The target is a DUF1496 domain-containing protein from Gammaproteobacteria.

Target sequence: MKIANITFMLIGLSLSFNTYAKEYRGEIQSLGTGSLYGERCEFDSCAVIMVEDSHVGTCGPDSWDFVIRTDTESGKATLSQVLTAYTTGKEVVIGGTGKCDLMSTVESLKYIYFKFK

Starting binder sequence: SIEEEFEEVLRKLAEIVKGSPEIQETIDEVLEVGPTGFSDKQKDAVTKYFRENKVKEALQLLTKYLLRLKMQ

Computed backbone of the complex, before any changes:
């Protein structure tokens, strides 16, 4: 039996879940910038984010869980928030786009915010 | 023990993915690393997904953990 058949069986079992937005809630475990290349991460303009070990994203598997562009003002602001969350250990809420458009195996980040105090 | 449960899950996953050489190779690599090469959190996460009948997610975690080990 091919893995694709197993996947279809598991999807069938989960059809009771409507189009719920699944958000990651937890700490940032690591981040990377620089020479991390995806097909569309030109000029080292992406940052990658590692979250808790139990996270399963849309685009995996990869060592990293989320990717952002850093060549935009929004991306630079997002990177600053990620760095702050990493260094303080504070919990965040991350929503992904569900798309693998920056790196084929890493989900693009849509938004991040700190969990309310 | 956590190790015994994890190894049982790996055996069951191996039976489920029989006939898929790429996925079987992932299971073989995990067995070669052994349970001491994974944290208790990692083993518990895989076991939990498997017990929830989320086989795809369990396999994706195993592949992710192998990739993270190779980063080191």
């Amino acid at each position: 039996m091919k893995i694709a058949n197993i996947t279809f069986m598991l999807i069938g079992l989960s059809l009771s879940f409507n189009t719920y937005a699944k958000e990651y809630r937890g700490e940032i475990q690591s981040l990377g910038t620089g020479s991390l290349y995806g097909e569309r991460c030109e000029f080292d303009s992406c940052a990658v984010i590692m979250v808790e070990d139990s996270h399963v994203g849309t685009c995996g598997p990869d060592s990293w869980d989320f990717v952002i562009r850093t060549d935009t003002e929004s991306g630079k602001a997002t990177l600053s928030q990620v760095l702050t969350a990493y260094t303080t250990g504070k919990e965040v809420v991350i929503g992904g786009t569900g798309k693998c458009d920056l790196m084929s195996t890493v989900e693009s980040l849509k938004y991040i915010y700190f969990k309310f105090k | 023990s956590i190790e015994e449960e994890f190894e049982e899950v790996l055996r069951k996953l191996a039976e489920i993915v029989k006939g898929s050489p790429e996925i079987q190779e992932t299971i073989d690599e995990v067995l070669e690393v052994g349970p001491t090469g994974f944290s208790d959190k990692q083993k518990d996460a895989v076991t939990k997904y498997f017990r929830e009948n989320k086989v795809k997610e369990a396999l994706q975690l195993l592949t992710k953990y192998l990739l993270r080990l190779k980063m080191q």

The structures and the changes in binding reported here are computed predictions, not laboratory measurements.

## Candidate 1: Y49K, Y65F

The starting design is the first parent sequence. Both edits replace binder tyrosines. Tyr49, in helix 3, hydrogen-bonds to the backbone of target Ser54 and rests against target Val56. Tyr65, in helix 4, hydrogen-bonds to the backbone of target Asp53 and packs against that residue.

The pair is predicted to be tolerated, with binding about level, and the parent sequence stays as it is. Lys49 makes only marginal contact with Ser54 and Val56, while Phe65 keeps the packing on Asp53 without the hydrogen bond. The lost contacts apparently cost little in this setting.

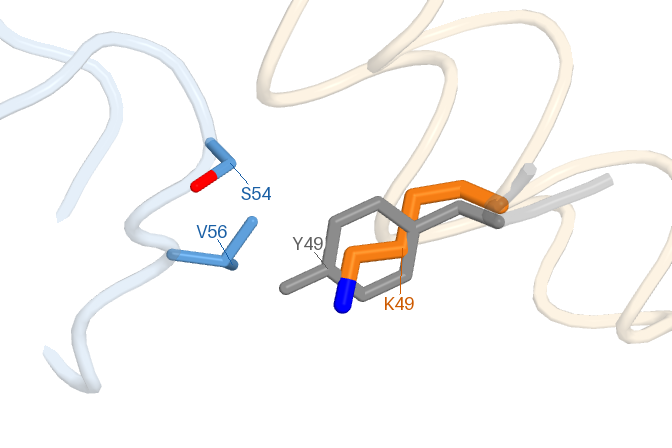
Close-up of Y49K, with the old side chain in gray, the new one in orange and target residues Ser54 and Val56 in blue. Here and below, any dashes link polar atoms that lie close in one sampled model; the text counts only contacts that most of the models share.

## Candidate 2: E25K, E32K, A45E

Three edits are made together. Glu25 and Glu32, in helix 2, have no steady contact with the target. Ala45, in helix 3, packs on target Ser54.

This candidate is superior by the score and becomes the new parent sequence. Glu45 still packs on Ser54, and the two new lysines remain out of contact. Elsewhere, binder Arg68 gains a hydrogen bond to the backbone of target Val51, and both Arg68 and Lys64 now pack on Asp53. In exchange, Tyr49 and Tyr65 lose their backbone hydrogen bonds. A polar side chain plausibly suits Ser54, but the three edits cannot be separated.

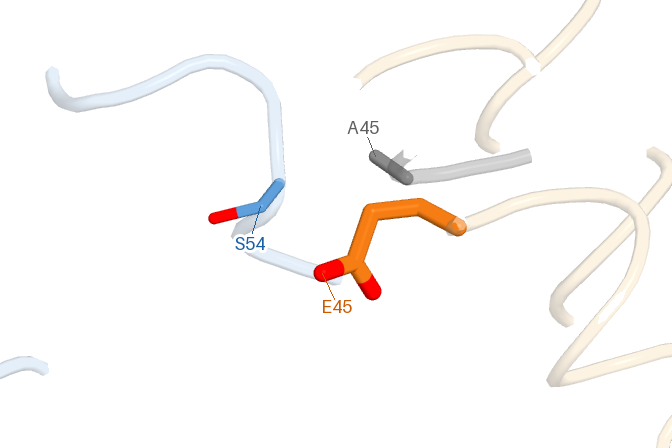
Close-up of A45E beside target residue Ser54.

## Candidate 3: S20T, R68K

Ser20 lies in a loop away from the target. Arg68, in helix 4, is far busier: it packs on target Met50, Asp53 and Ser63, hydrogen-bonds to the backbone of Val51 and Ser63, and forms a salt bridge with Asp65.

The two edits together are predicted to weaken binding greatly, so the parent sequence is kept. Lys68 retains the positive charge, pairing with Asp53 instead of Asp65, but loses both backbone hydrogen bonds. Thr20 still touches nothing. The likely reason is that lysine's single amine cannot replace all the polar contacts of arginine's larger charged group.

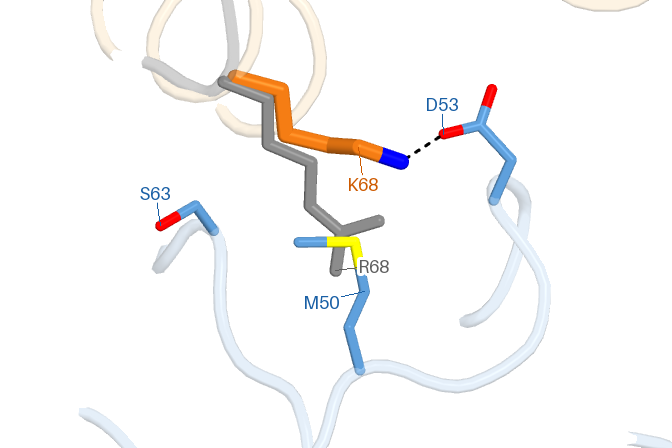
Close-up of R68K with target residues Met50, Asp53 and Ser63, the old binder laid onto the new pose.

## Candidate 4: K56P, K64N, R68E

All three edits fall in helix 4. Lys56 has no steady contact. Lys64 hydrogen-bonds to the backbone of target Asp53 and His55, packs on Asp53 and forms a salt bridge with Asp65. Arg68 holds the contacts described above.

The combination is predicted to be severely damaging and is not carried forward. The model does not settle on a reliable bound arrangement, so no new contacts can be read. Removing two positive charges beside acidic Asp53 and Asp65, and adding a negative one, probably contributes; proline is also a poor fit within a helix.

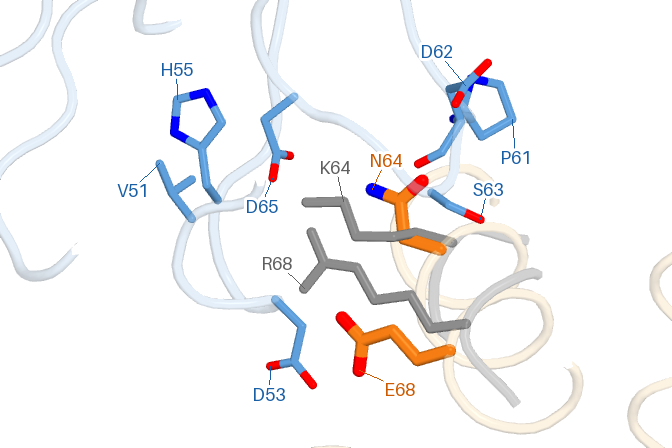
Close-up of R68E and K64N, the variant laid onto the earlier design's pose, with target residues including Asp53, His55, Ser63 and Asp65.

## Candidate 5: Y49Q, T63Q

Tyr49 now packs only on target Val56. Thr63, in helix 4, packs on target Pro61.

With both residues changed to glutamine, the candidate is inferior by the score, and the parent sequence stands. Each glutamine keeps its predecessor's packing partner. Around them, Gln60 loses its hydrogen bond to the backbone of target Gly60, Leu61 no longer packs on Ser54, and Lys64 loses its hydrogen bond to the backbone of Asp53. These losses may outweigh a new salt bridge between Arg68 and Asp53, although neither edit is isolated.

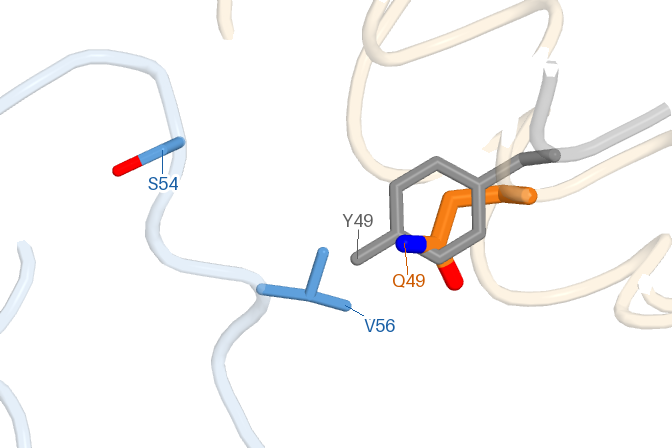
Close-up of Y49Q with target residues Ser54 and Val56.

## Candidate 6: Y65F, L67M

Tyr65 packs on target Asp53, and Leu67, also in helix 4, packs on target Asp62 and Ser63.

Binding is predicted to weaken, and neither edit is retained. Phe65 still packs on Asp53, whereas Met67 keeps Asp62 but loses Ser63. Gln60 also loses its hydrogen bond to the backbone of Gly60. Methionine, more flexible than leucine, may hold this surface less steadily, but the loss of tyrosine's hydroxyl cannot be ruled out as a cause.

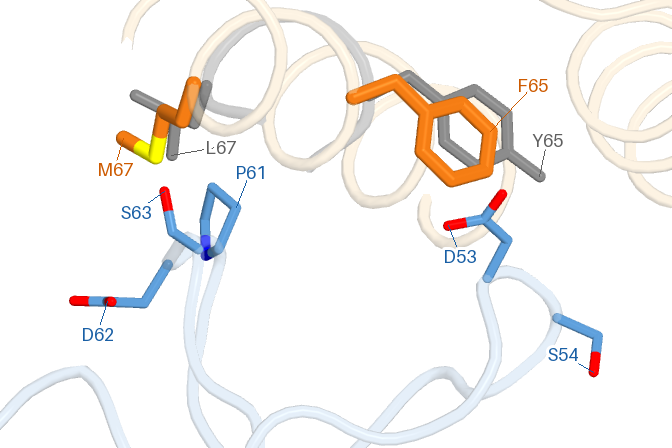
Close-up of L67M and Y65F with target residues Asp53, Ser54, Pro61, Asp62 and Ser63.

## Candidate 7: S20T, Y65Q

Here the contact-free Ser20 changes again, this time alongside Tyr65, which packs on target Asp53.

The candidate is inferior by the score, leaving the parent sequence in place. Gln65 makes little contact with Asp53, and Glu45 loses its packing on Ser54. New polar contacts do appear, including a salt bridge from binder Lys41 to target Glu52, yet they do not bring a predicted gain. The loss of the aromatic ring's broad surface at position 65 is a reasonable explanation.

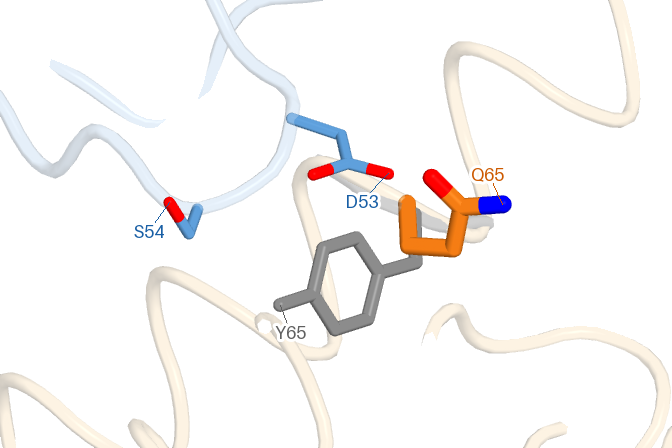
Close-up of Y65Q with target residues Asp53 and Ser54.

## Candidate 8: L61I, T63F

Leu61, in helix 4, packs on target Ser54 and Val56; Thr63 packs on Pro61. The edits reshape one hydrophobic side chain and enlarge the other.

Together they are predicted to weaken binding, and the parent sequence remains. Ile61 keeps Val56 but not Ser54, while Phe63 still packs on Pro61. Gln60 loses its hydrogen bond to the backbone of Gly60. Isoleucine's different shape may fit less well here, and the extra bulk of phenylalanine brings no evident benefit.

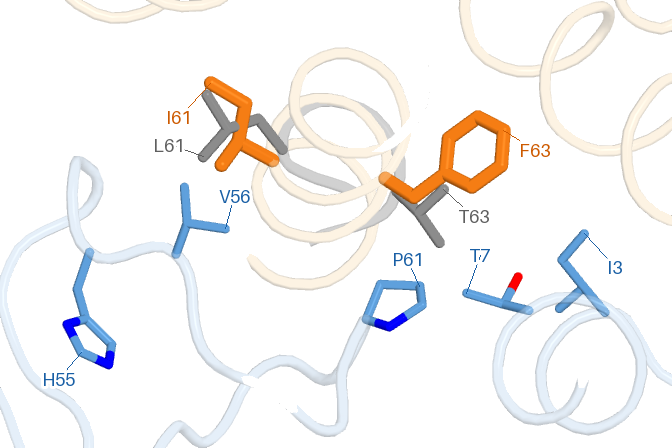
Close-up of L61I and T63F with target residues including His55, Val56 and Pro61, the old binder laid onto the new pose.

## Candidate 9: K56W, E57Q, L61N

Lys56 has no steady contact, Glu57 packs on target Val56, and Leu61 packs on Ser54 and Val56. All three sit in helix 4.

The set is predicted to be strongly damaging, and the parent sequence does not change. Trp56 finds no steady partner, and both Gln57 and Asn61 have only slight contact with Val56. Replacing hydrophobic leucine with polar asparagine beside a valine probably hurts, though the other two edits may share the cost.

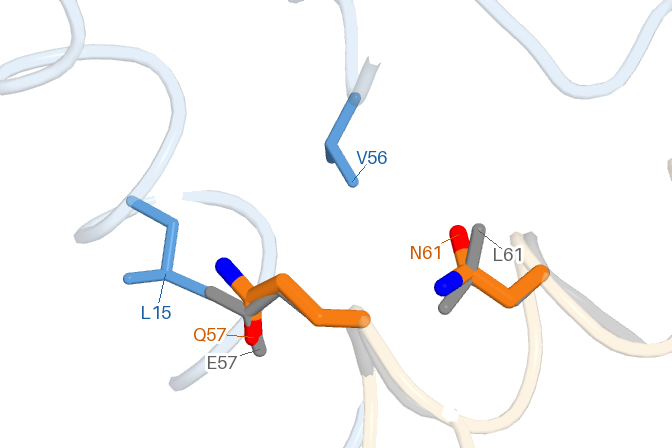
Close-up of L61N and E57Q with target residues Leu15 and Val56, the old binder laid onto the new pose.

## Candidate 10: E45K, K56I

Glu45 packs on target Ser54, while Lys56 remains free of steady contact.

By the score this candidate is far inferior, and it is set aside. Lys45 still packs on Ser54, and Ile56 gains packing on target Leu10. Against that, Gln60 loses its hydrogen bond to the backbone of Gly60, and Lys64 loses its own to the backbone of Asp53. The added hydrophobic contact evidently does not compensate; the reversed charge at position 45 may matter, but the contacts do not settle it.

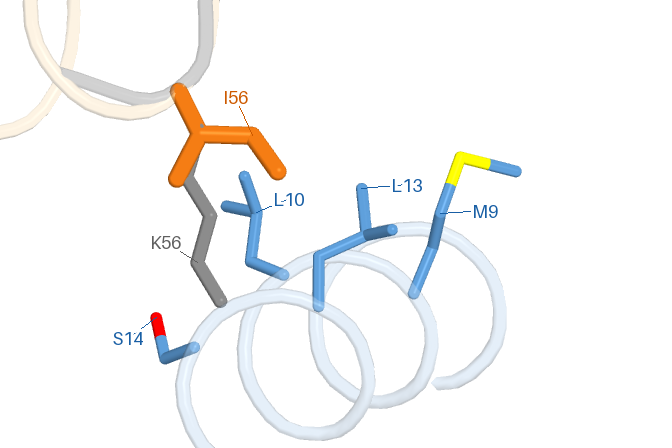
Close-up of K56I with target residues Met9, Leu10, Leu13 and Ser14, the old binder laid onto the new pose.

## Candidate 11: E45Q, K56R, M71F

Glu45 and Lys56 change again, joined by Met71 near the end of helix 4, which packs on target Met50 and Trp64.

The three edits are predicted to weaken binding greatly, so the parent sequence holds. Gln45 keeps its packing on Ser54, and Arg56 touches nothing steadily. Phe71 packs on Ser63 and Trp64 but gives up Met50. A rigid ring may follow this surface less well than flexible methionine, but the contacts alone do not explain so large a drop.

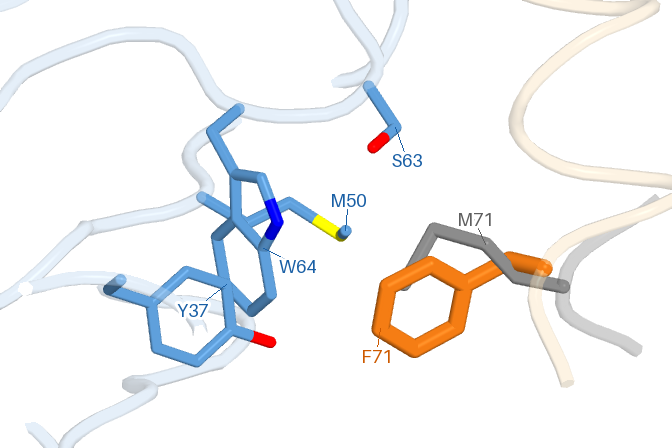
Close-up of M71F with target residues Tyr37, Met50, Ser63 and Trp64.

## Candidate 12: T26V, Y49H

Thr26, in helix 2, has no steady target contact. Tyr49 packs on target Val56.

This pair is predicted to strengthen binding, and both edits enter the parent sequence. His49 makes less contact with Val56 than tyrosine did, and Val26 makes none. The one contact gained is a salt bridge between binder Lys41 and target Glu52. That pairing of opposite charges may help, but the contacts do not show which edit is responsible.

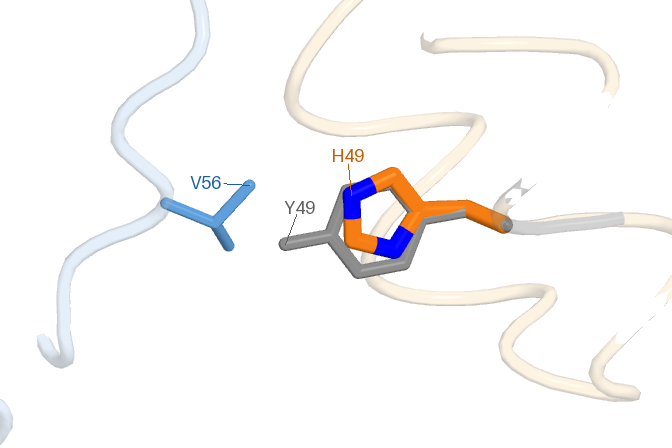
Close-up of Y49H with target residue Val56, the old binder laid onto the new pose.

## Candidate 13: V33F, H49Y

Val33, in helix 2, does not touch the target steadily. His49 has slight contact with target Val56, and H49Y restores the earlier tyrosine.

The candidate is inferior by the score, and the parent sequence keeps its histidine. Tyr49 regains its packing on Val56, but the Lys41–Glu52 salt bridge disappears and Met71 no longer packs on Ser63. More local packing at position 49 therefore does not ensure a better prediction. Phe33 makes no contact, yet its bulk could still contribute to the loss.

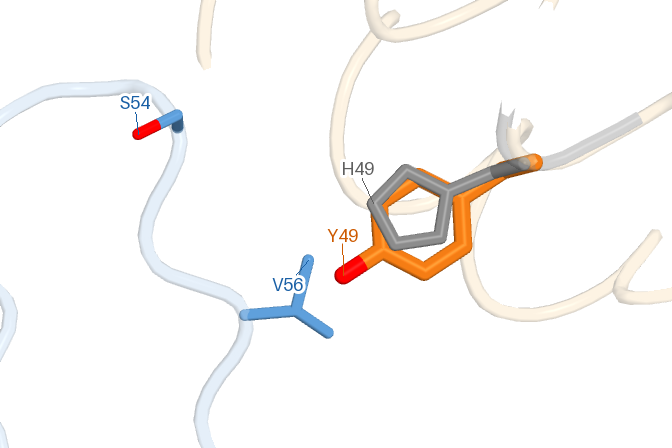
Close-up of H49Y with target residues Ser54 and Val56.

## Candidate 14: E57D, R68L

Glu57 packs on target Val56. Arg68 still combines its salt bridge to Asp65 with backbone hydrogen bonds to Val51 and Ser63 and packing on Met50, Asp53 and Ser63.

The two edits are predicted to be severely damaging, and the parent sequence is unchanged. No dependable bound arrangement emerges, so the new contacts remain unknown. Leucine cannot supply arginine's charge or hydrogen bonds, which is the likelier source of trouble, though E57D is not tested alone.

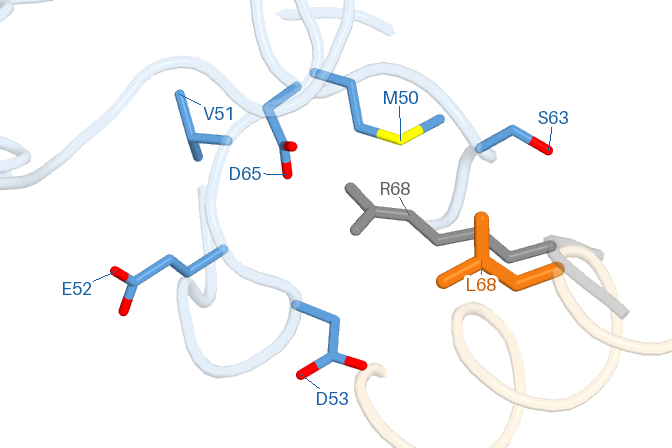
Close-up of R68L, the variant laid onto the earlier design's pose, with target residues including Met50, Val51, Asp53, Ser63 and Asp65.

## Candidate 15: K64Y, Y65T

Two neighbors in helix 4 change. Lys64 hydrogen-bonds to the backbone of target Asp53 and His55, packs on Asp53 and forms a salt bridge with Asp65. Tyr65 packs on Asp53.

Binding is predicted to weaken greatly, and neither edit is adopted. Once more the model gives no trustworthy placement from which to read contacts. Tyrosine lacks the positive charge that lysine offers Asp65, and threonine lacks tyrosine's aromatic surface; either loss could contribute.

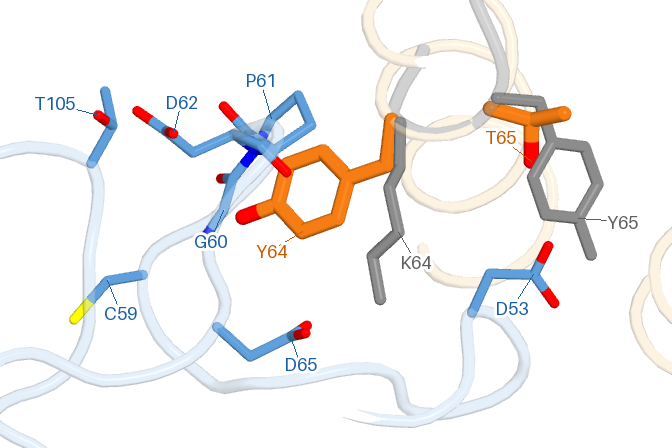
Close-up of K64Y and Y65T, the variant laid onto the earlier design's pose, with target residues including Asp53, Pro61, Asp62 and Asp65.

## Candidate 16: I23H, Q60Y

Ile23, in helix 2, makes no steady target contact. Gln60, in helix 4, hydrogen-bonds to the backbone of target Gly60.

The pair is predicted to be advantageous and forms the next parent sequence. Tyr60 packs on target Val56, Gly57, Gly60 and Pro61 and hydrogen-bonds to the backbone of Gly57. His23 remains out of contact. The broad aromatic surface with a polar hydroxyl plausibly suits this loop, although I23H may also play a part.

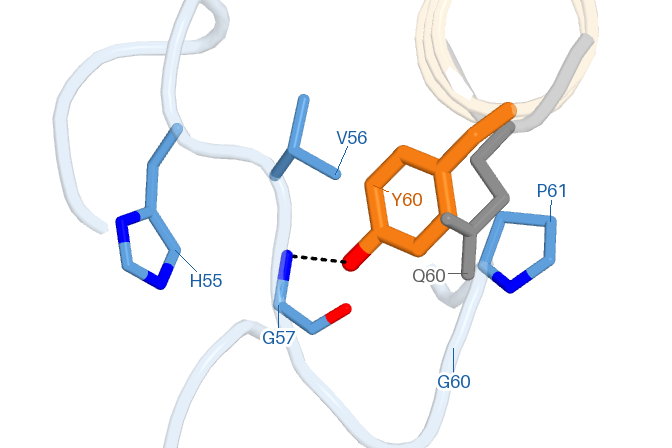
Close-up of Q60Y with target residues His55, Val56, Gly57, Gly60 and Pro61.

## Candidate 17: E57R, Y60F

Glu57 packs on target Val56. Tyr60 has the packing and backbone hydrogen bond just described, and Y60F removes only its hydroxyl.

The candidate is far inferior by the score, so the parent sequence retains both residues. Arg57 still packs on Val56. Phe60 keeps Val56, Gly60 and Pro61 but loses the packing on Gly57 and the hydrogen bond to its backbone. The missing hydroxyl is a plausible cause, but the charge reversal at position 57 could be another.

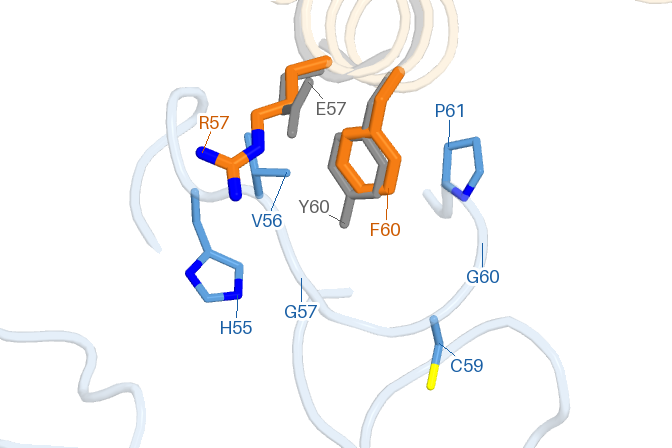
Close-up of Y60F and E57R with target residues His55, Val56, Gly57, Cys59, Gly60 and Pro61.

## Candidate 18: Q42Y, E57H

Gln42, in helix 3, hydrogen-bonds to target Asp53, and Glu57 packs on Val56.

These edits are predicted to be strongly damaging and are not carried forward. Tyr42 packs on Asp53 without the hydrogen bond, and His57 still packs on Val56. Nearby, Tyr65 loses its packing on Asp53. The larger ring at position 42 may disturb this crowded area, but E57H prevents a firm assignment.

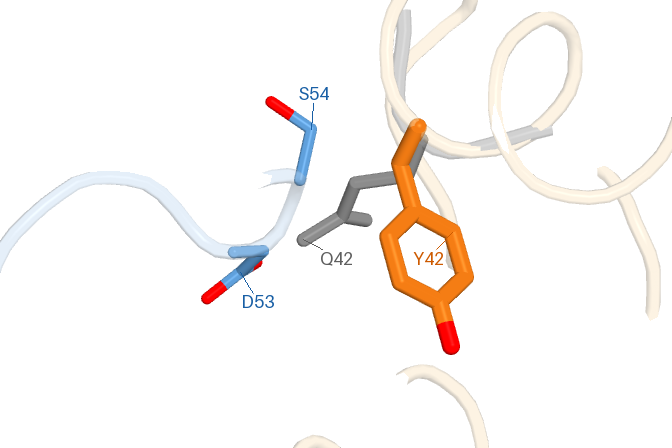
Close-up of Q42Y with target residues Asp53 and Ser54, the old binder laid onto the new pose.

## Final design

The best design overall is candidate 16, which is predicted to bind far better than the starting design. It carries I23H, E25K, T26V, E32K, A45E, Y49H and Q60Y.

Final binder sequence: SIEEEFEEVLRKLAEIVKGSPEHQKVIDEVLKVGPTGFSDKQKDEVTKHFRENKVKEALYLLTKYLLRLKMQ

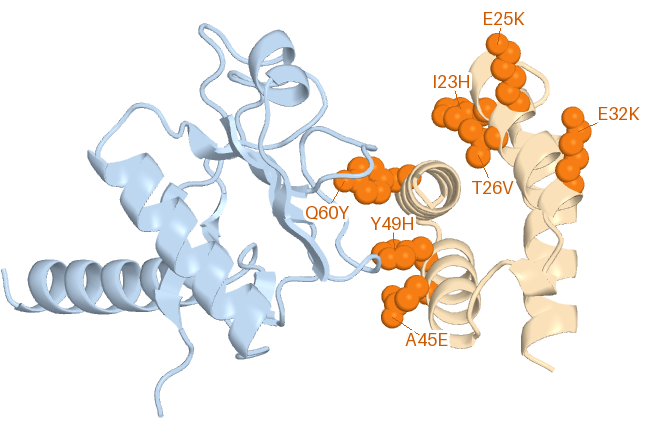
The whole final complex, with the target in pale blue, the binder in pale orange and the side chains that differ from the start as orange spheres.

## What this target wants from a binder

The predictions favor a helix 4 that brings positive charge to the target's acidic residues. Arg68 is the clearest case: lysine, glutamate and leucine each accompany a large predicted loss, always with another edit present. Lys64 also appears valuable, since it reaches Asp65 and the backbone of Asp53 and His55; both sets that replace it lose a reliable pose.

Along the Val56–Pro61 loop, the predictions favor tyrosine at position 60, with leucine at 61 and threonine at 63 preferred over the alternatives tried. Position 65 suits an aromatic residue: phenylalanine is tolerated in one pairing but not in another, while glutamine and threonine appear only in losing sets. Leu67 and Met71 are best left alone, on the evidence of one combined trial each.

In helix 3, Gln42 and Glu45 offer polar contacts to Asp53 and Ser54, and the replacements tried in the improved background fare worse. Position 49 is less clear, as histidine comes out ahead of tyrosine despite touching less. Glu57 is best kept, although every test of it is shared with another edit. Lys56 makes no steady contact, yet all its replacements belong to strongly losing sets, so a lack of contact does not make a position free to change. The benefit of the helix 2 edits remains unresolved.

Above all, the predictions advise against removing positive charge near Asp53 and Asp65, placing polar asparagine against Val56, or trading a well-connected side chain for mere bulk.